Minibinder replacements against a CBS domain-containing protein

The target is a CBS domain-containing protein from the TACK group.

Target sequence: MKVEDYMTTEVVIVDEEKSVADIAVIMGRERIGSVIVASGGKPKGIFTERDLLTTFLKEGKSLAVAVKEYASTPLIVAPAGISIYEAAYIMADKHIRRLPLVEEEELVGIITARDLVEAYAK

Starting binder: MERVERLFEVMRKMDPEYRRVFSVFFRFSDDEDFMAELVKAIMGQAGEEVTREEALELYLTLRKELKSQ

This is the structural model for those sequences.
């Protein structure tokens, strides 16, 4: 089973200067748990609902700050041609729940721990 | 209940950006676990420590109240 058969291809990419407030609105309206953070169109990191909750909401921090200072960097990626078993190994080894996938150095999707659970269940 | 009234009071006093973010997640999110964590965090900022179960109850009660309008 290949990750490309289970991954989400509609990946939301935001500029690194975008505020955390605006990103939170995007995540809520689009019902997505993460965004890829880019500089000059180049993916550099990831910002998640958990980052929003733990770093900002629980701490009462200003949401008017640029996301670049809080995104997880460097971005851990894998080739889109790998199996779901290889993806699961990478996610466990790196302690991440979301794995961006690339093809010829271009972001083509993201696979999540939830996607893996659904792939194994049916 | 009286805890929903407290949540309204906290929401009235919070930073407008936080109120905006809460409103968007409240309106569009279908992730009850995340919403419970969000309510717990907001109550905690106001000095109101609640359990995750209490925060979930608050969220569900608020959702029910606002849907009746």
């Amino acid at each position: 089973m290949k990750v490309e058969d289970y991954m989400t291809t509609e990946v939301v990419i935001v500029d690194e200067e975008k505020s955390v407030a605006d990103i939170a609105v995007i995540m809520g309206r689009e019902r997505i748990g993460s965004v890829i953070v880019a500089s000059g169109g180049k993916p550099k990191g990831i910002f998640t609902e958990r980052d929003l909750l733990t770093t900002f909401l629980k701490e009462g921090k200003s949401l008017a700050v640029a996301v670049k200072e809080y995104a997880s960097t460097p971005l851990i990626v894998a080739p889109a041609g790998i199996s779901i078993y290889e993806a699961a190994y990478i996610m466990a080894d790196k302690h991440i729940r979301r794995l961006p996938l690339v093809e010829e150095e271009e972001l083509v999707g993201i696979i999540t721990a939830r996607d893996l659970v659904e792939a194994y269940a049916k | 209940m009286e805890r929903v009234e407290r949540l309204f009071e906290v929401m009235r006093k919070m930073d407008p950006e936080y109120r905006r973010v809460f409103s968007v997640f409240f309106r569009f999110s279908d992730d009850e676990d995340f919403m419970a964590e969000l309510v717990k965090a907001i109550m905690g900022q106001a000095g109101e420590e609640v359990t995750r179960e209490e925060a979930l109850e608050l969220y569900l009660t608020l959702r029910k109240e606002l849907k009746s309008q």

All structures and all effects of sequence changes are computed predictions, not measurements.

Candidate 1. Val21Ile+Asp30Thr alters the starting binder, the first reference, where Val21 packs against target Ala24 and Leu63 and Asp30 grazes target Arg31. Predicted affinity falls. Ile21 keeps only Ala24, and binder Arg20 loses its salt bridge to target Asp22, although binder Asp31 gains one to target Arg114. The larger isoleucine may shift the helix.

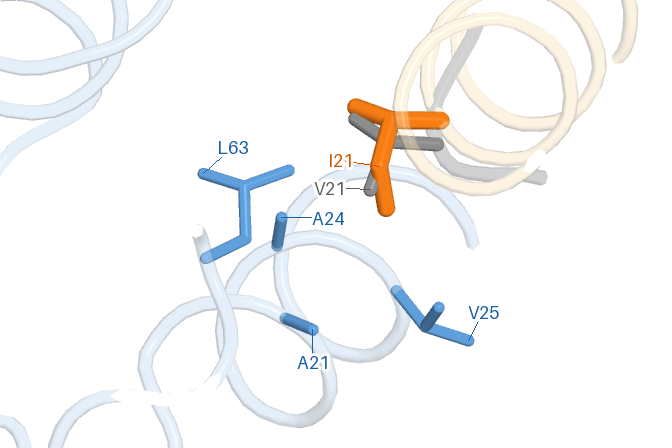
Val21Ile near target Ala24 and Leu63, with the old side chain gray, the new one orange and target residues blue. These views use one predicted model apiece and draw its polar contacts as dashes; a bond that most other predictions lack is treated as absent in the text.

Candidate 2. In Tyr18Trp+Arg20Glu+Phe28Met+Leu38Glu, the old residues contact the target's Phe56–Leu63 stretch, Asp22, Arg29 and Leu57, respectively. The variant is modelled as a severely compromised binder. It has no reliable placement; plausibly Glu20 repels target Asp22 and Glu38 puts charge against a hydrophobic surface.

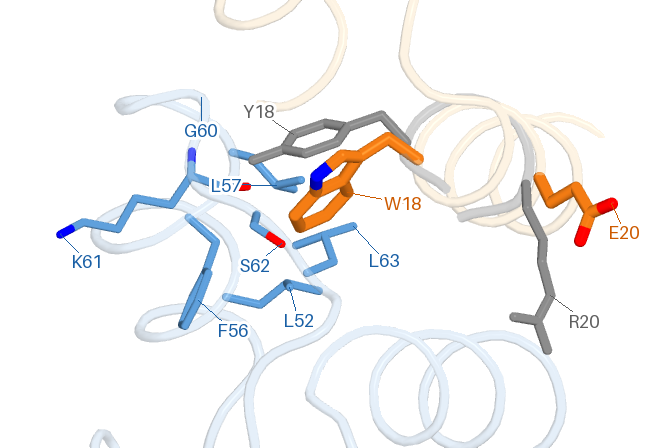
Tyr18Trp and Arg20Glu, overlaid on the reference pose, with target Phe56, Leu57 and Leu63.

Candidate 3. Glu17Phe+Phe34Lys+Glu37Tyr replaces residues touching target Leu63, Glu49, and Leu53 plus Lys58, respectively. The model suggests that affinity ends up far lower. The complex is too uncertain to read, but losing binder Glu37's salt bridge to target Lys58 and the ring at 34 may contribute.

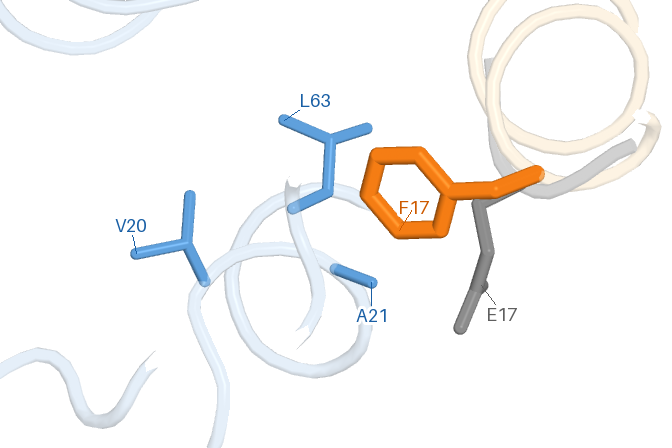
Glu17Phe, overlaid on the reference pose, with target Ala21 and Leu63.

Candidate 4. In Tyr18Lys+Phe25Leu+Asp31Tyr, Tyr18 hydrogen-bonds to the backbone of target Phe56 and Lys61, Phe25 rests on target Ala24, Met27, Gly28 and Leu52, and Asp31 lies near the like-charged target Glu49. The predicted verdict is greatly reduced binding. No dependable pose emerges, perhaps because two well-packed rings go at once.

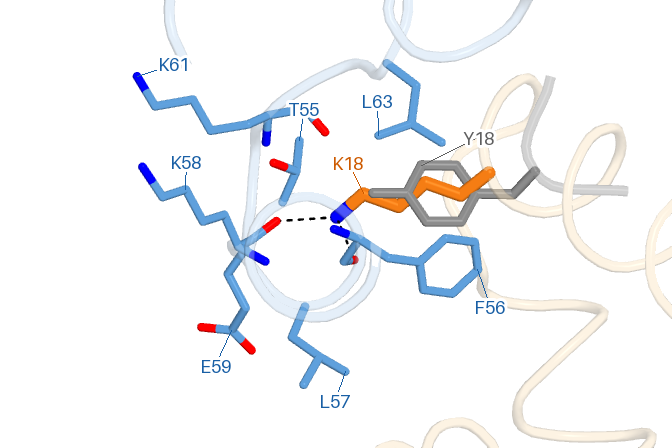
Tyr18Lys with target Phe56, Leu57, Lys61 and Leu63.

Candidate 5. Val24Thr+Phe34Tyr changes a valine lying on target Val25, Gly28 and Arg29 and a ring lying on target Glu49. The modelled complex is tighter, and this becomes the reference. Thr24 keeps the same partners, while Tyr34 adds packing on target Leu53 and a hydrogen bond to the Glu49 backbone. These additions may explain the gain, though neither replacement is tested alone.

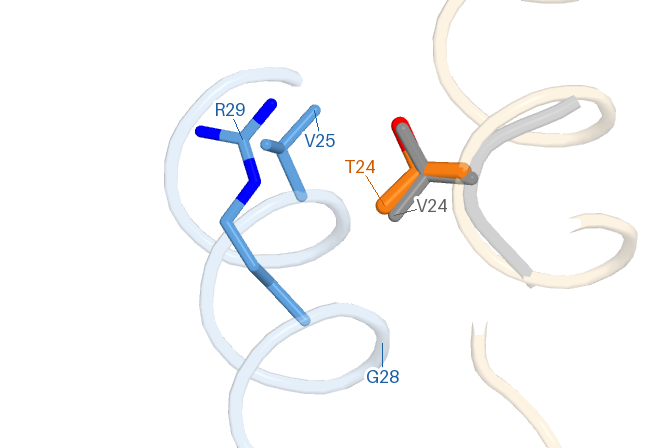
Val24Thr with target Val25, Gly28 and Arg29.

Candidate 6. In Glu17Ala+Arg20Lys+Val21Leu+Phe28Thr, old residues 17 and 21 share target Ala21 and Leu63, Arg20 pairs with target Asp22, and Phe28 covers target Arg29. Predicted binding is far weaker than for the reference. With no trustworthy pose, the cause is unclear; the shorter side chains at 17 and 28 may give up packing.

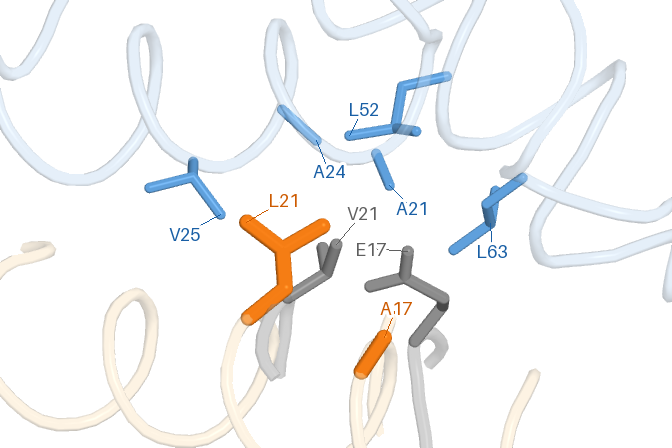
Val21Leu and Glu17Ala, overlaid on the reference pose, with target Ala21, Ala24 and Leu63.

Candidate 7. Tyr18Ile+Arg20Thr+Phe25His+Phe28Trp spans the second helix, whose old residues meet the target at Phe56–Leu63, Asp22, Gly28 and Arg29, respectively. Expected affinity drops steeply. The binder finds no definite position, possibly because Ile18 cannot make tyrosine's hydrogen bonds and Thr20 cannot form a salt bridge.

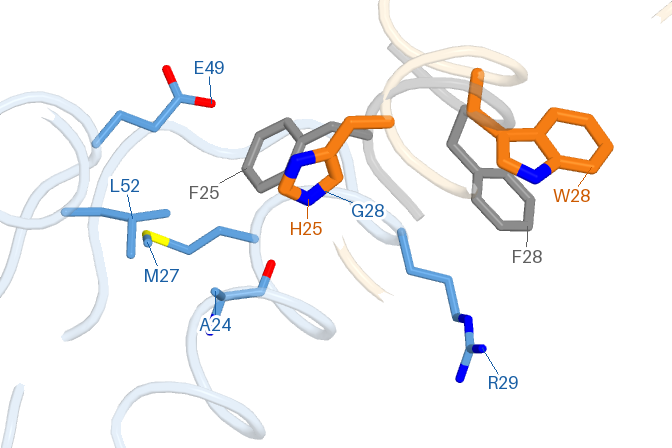
Phe25His and Phe28Trp, overlaid on the reference pose, with target Gly28, Arg29 and Leu52.

Candidate 8. In Arg20Leu+Glu37Gln+Ala41Met, Arg20 and Glu37 form salt bridges to target Asp22 and Lys58, and Ala41 sits against target Leu57 and Lys58. The variant behaves as a much poorer binder in the prediction. Its placement is unresolved; removing both charge pairs is a plausible cause, as is crowding by methionine.

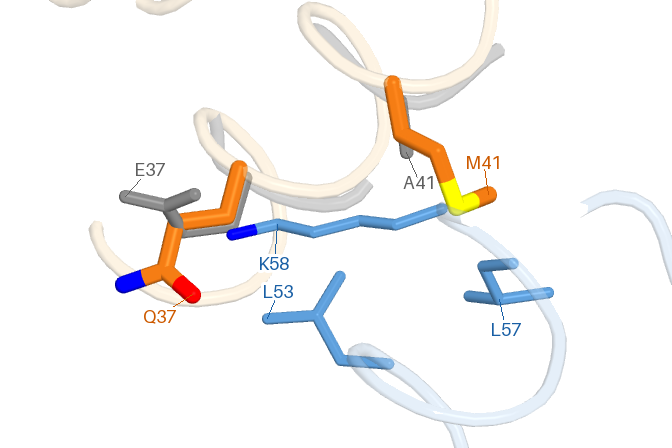
Ala41Met and Glu37Gln, overlaid on the reference pose, with target Leu53, Leu57 and Lys58.

Candidate 9. In Glu17Asp+Phe25Tyr+Ala41Val, Glu17 touches target Ala21 and Leu63, Phe25 reaches from target Ala24 to Glu49 and Leu52, and Ala41 meets target Leu57 and Lys58. The model puts affinity higher than before, making this the reference. Asp17 and Val41 keep their partners. Tyr25 packs on just target Gly28 and Glu49 but hydrogen-bonds to the latter, and binder Phe22 now reaches target Leu57. These gains may outweigh the loss of binder Leu38's packing and Gln45's hydrogen bond, both at target Leu57.

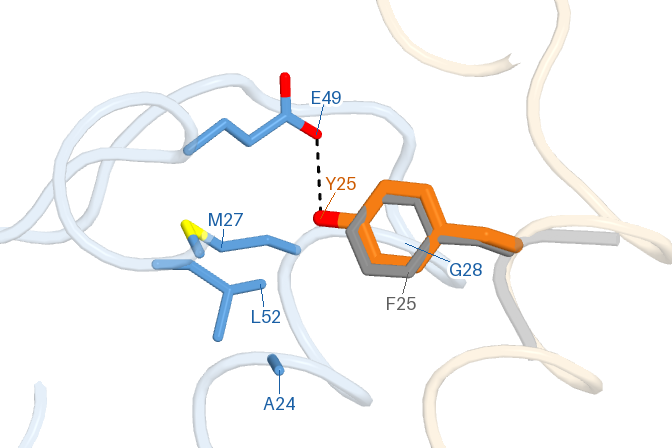
Phe25Tyr with target Gly28, Glu49 and Leu52.

Candidate 10. In Glu2Ser+Phe28His+Leu38Met+Leu62Val, Phe28 rests on target Arg29, Leu38 only brushes target Leu53 and Leu57, and the other two have no stable target contact. The computed verdict is improved binding, and all four carry forward into the reference. His28 keeps Arg29 and makes a backbone hydrogen bond to target Arg31, Met38 packs on Leu57, and binder Tyr25 reaches target Leu52. Flexible methionine may help close a hydrophobic gap.

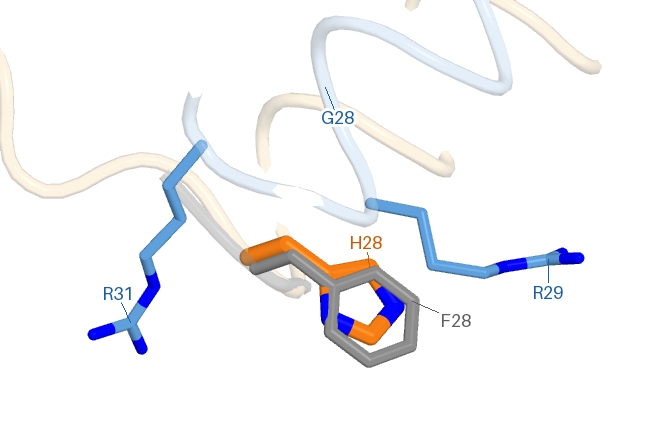
Phe28His with target Gly28, Arg29 and Arg31.

Candidate 11. In Tyr18Trp+Tyr34Phe+Glu37Phe+Arg63Asn, the tyrosines hydrogen-bond to the target backbone, Glu37 pairs with target Lys58, and Arg63 sits near the like-charged target Arg31. The predicted complex is weaker. Trp18 bonds to target Lys61 but no longer Phe56, Phe34 loses its bond to target Glu49, Phe37 packs without a salt bridge, and Asn63 has no steady partner. The combined polar losses probably outweigh any relief of repulsion.

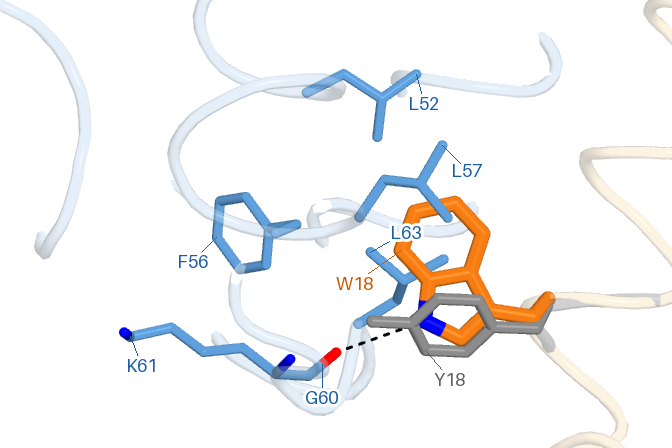
Tyr18Trp with target Leu52, Phe56, Lys61 and Leu63.

Candidate 12. In Tyr18Phe+Val21Leu+Tyr25Gln, Tyr18 bonds to target Phe56 and Lys61, Val21 contacts target Ala21, Ala24 and Leu63, and Tyr25 bonds to target Gly28 and Glu49. Modelled binding is much weaker than for the reference. No convincing complex forms. Losing the ring at 25 or enlarging position 21 could be responsible, alongside the missing hydroxyl at 18.

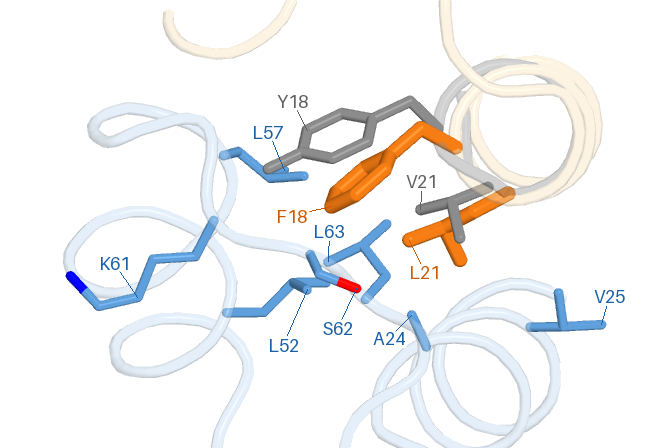
Tyr18Phe and Val21Leu, overlaid on the reference pose, with target Ala24, Lys61 and Leu63.

Candidate 13. Asp17Asn+Met38Leu replaces residues packed against target Ala21 and Leu63, and against target Leu57, respectively. Predicted affinity stays about level, so the reference is retained. Asn17 keeps both partners, suggesting that charge is unnecessary there. Leu38 again only skims the target, so methionine alone may not explain candidate 10.

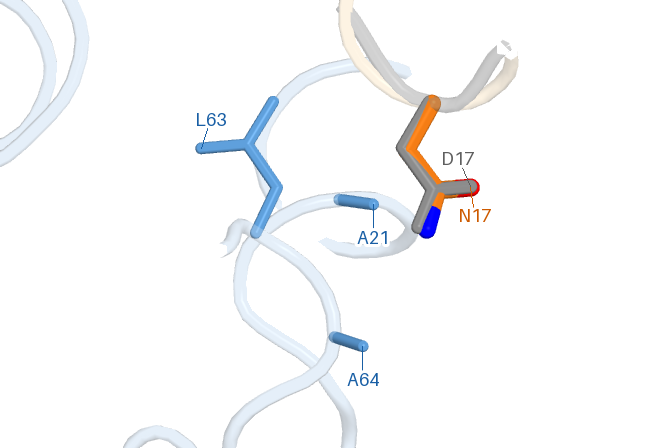
Asp17Asn with target Ala21, Leu63 and Ala64.

Candidate 14. Tyr18Ile+Tyr25Ile+Glu37Asp replaces the rings at target Phe56–Leu63 and Gly28/Glu49, plus the partner of target Lys58. The variant is predicted to be a badly compromised binder. Its pose is indeterminate; branched isoleucines probably cannot cover the same surfaces, and aspartate may fall short of the lysine.

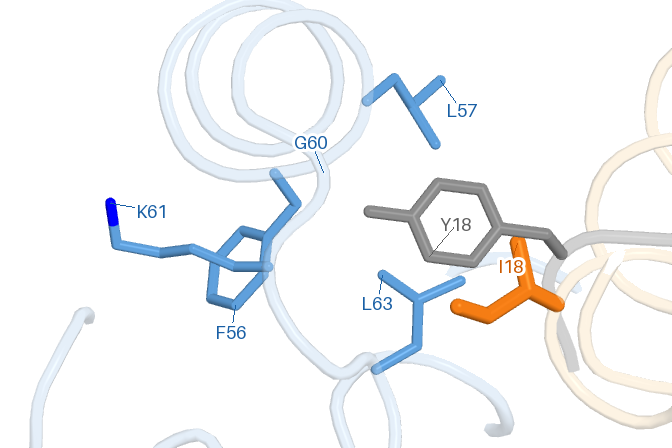
Tyr18Ile, overlaid on the reference pose, with target Phe56, Lys61 and Leu63.

Candidate 15. In Tyr18Lys+His28Asn+Tyr34Phe+Thr51Ser, both tyrosines bond to the target backbone, His28 contacts target Arg29 and Arg31, and Thr51 has no lasting target contact. The model leaves affinity roughly where it was, and the reference stands. Asn28 preserves its contacts, Phe34 keeps only its packing, and Lys18 touches just target Leu63. The contacts do not explain this tolerance, but neither tyrosine appears indispensable.

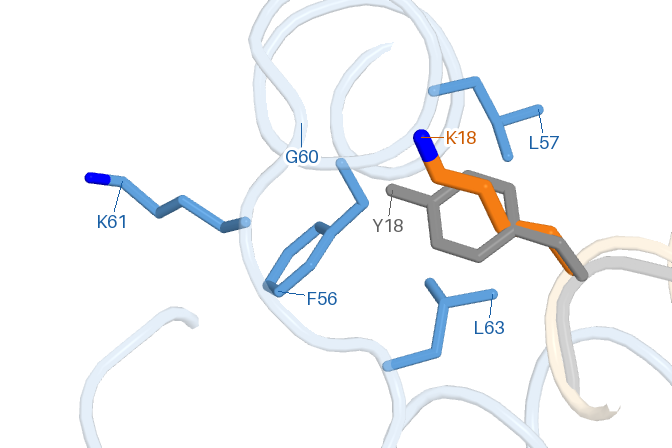
Tyr18Lys with target Phe56, Leu57, Lys61 and Leu63.

Candidate 16. Tyr18Gln+Arg20Phe replaces the ring along target Phe56–Leu63 and the arginine touching target Ala21 and Asp22. The predicted verdict is sharply reduced binding. Neither new residue holds a steady contact, and binder Glu37 loses its salt bridge to target Lys58. Since candidate 15 tolerates losing Tyr18, Arg20 is a likely factor, though it is not isolated.

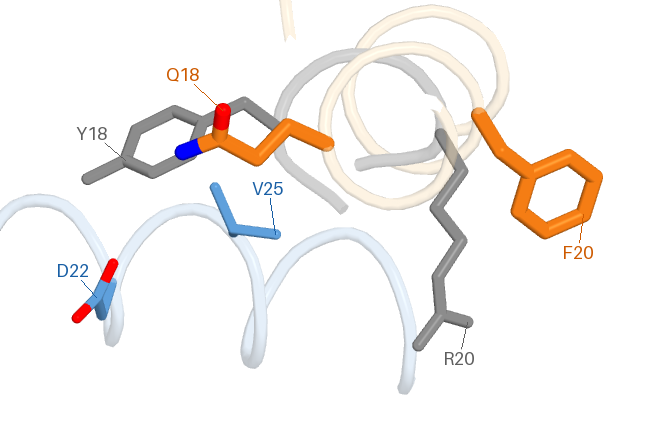
Tyr18Gln and Arg20Phe, with the old binder overlaid on the new pose, near target Asp22 and Val25.

Candidate 17. In Tyr18Leu+Tyr25His+Tyr34Phe+Glu65Arg, the tyrosines hydrogen-bond to target Phe56/Lys61, Gly28/Glu49 and Glu49, respectively, while Glu65 has no consistent target partner. The computed complex is weaker, and the reference is kept. All those bonds vanish: Leu18 touches only target Leu63, His25 only Ala24 and Gly28, and Phe34 only Glu49. Comparison with candidate 15 suggests that histidine's shorter reach at 25 contributes.

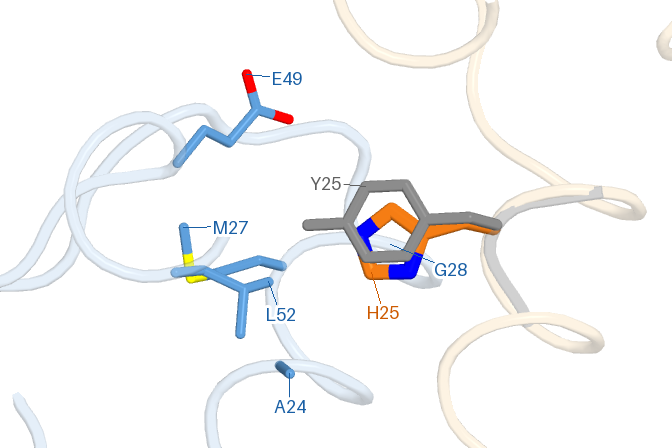
Tyr25His with target Ala24, Gly28, Glu49 and Leu52.

The best design is candidate 10, which includes the replacements from candidates 5 and 9. It has a confidently modelled interface and is predicted to bind far better than the starting binder.

Final binder: MSRVERLFEVMRKMDPDYRRVFSTYFRHSDDEDYMAEMVKVIMGQAGEEVTREEALELYLTVRKELKSQ

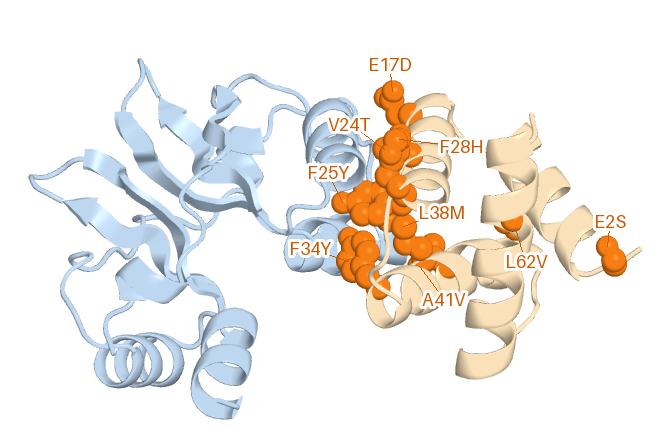
The final complex, with the target pale blue, the binder pale orange and side chains differing from the start as orange spheres.

The predictions favor an interface carried by the binder's second and third helices, although grouped replacements leave individual contributions uncertain. They favor binder Arg20 opposite target Asp22 and binder Glu37 opposite target Lys58. Binder position 25 suits tyrosine, which packs on target Gly28 and Leu52 and hydrogen-bonds to Glu49. Tyrosines at binder 18 and 34 also combine packing with hydrogen bonds, though lysine and phenylalanine there are tolerated in one combination.

Compact binder residues suit positions 21 (valine), 24 (threonine) and 41 (valine). Position 17 accepts aspartate or asparagine, 28 histidine or asparagine, and 38 methionine or leucine beside target Leu57. The predictions disfavor combinations that disturb either salt bridge, enlarge Val21 or put a smaller side chain at 25.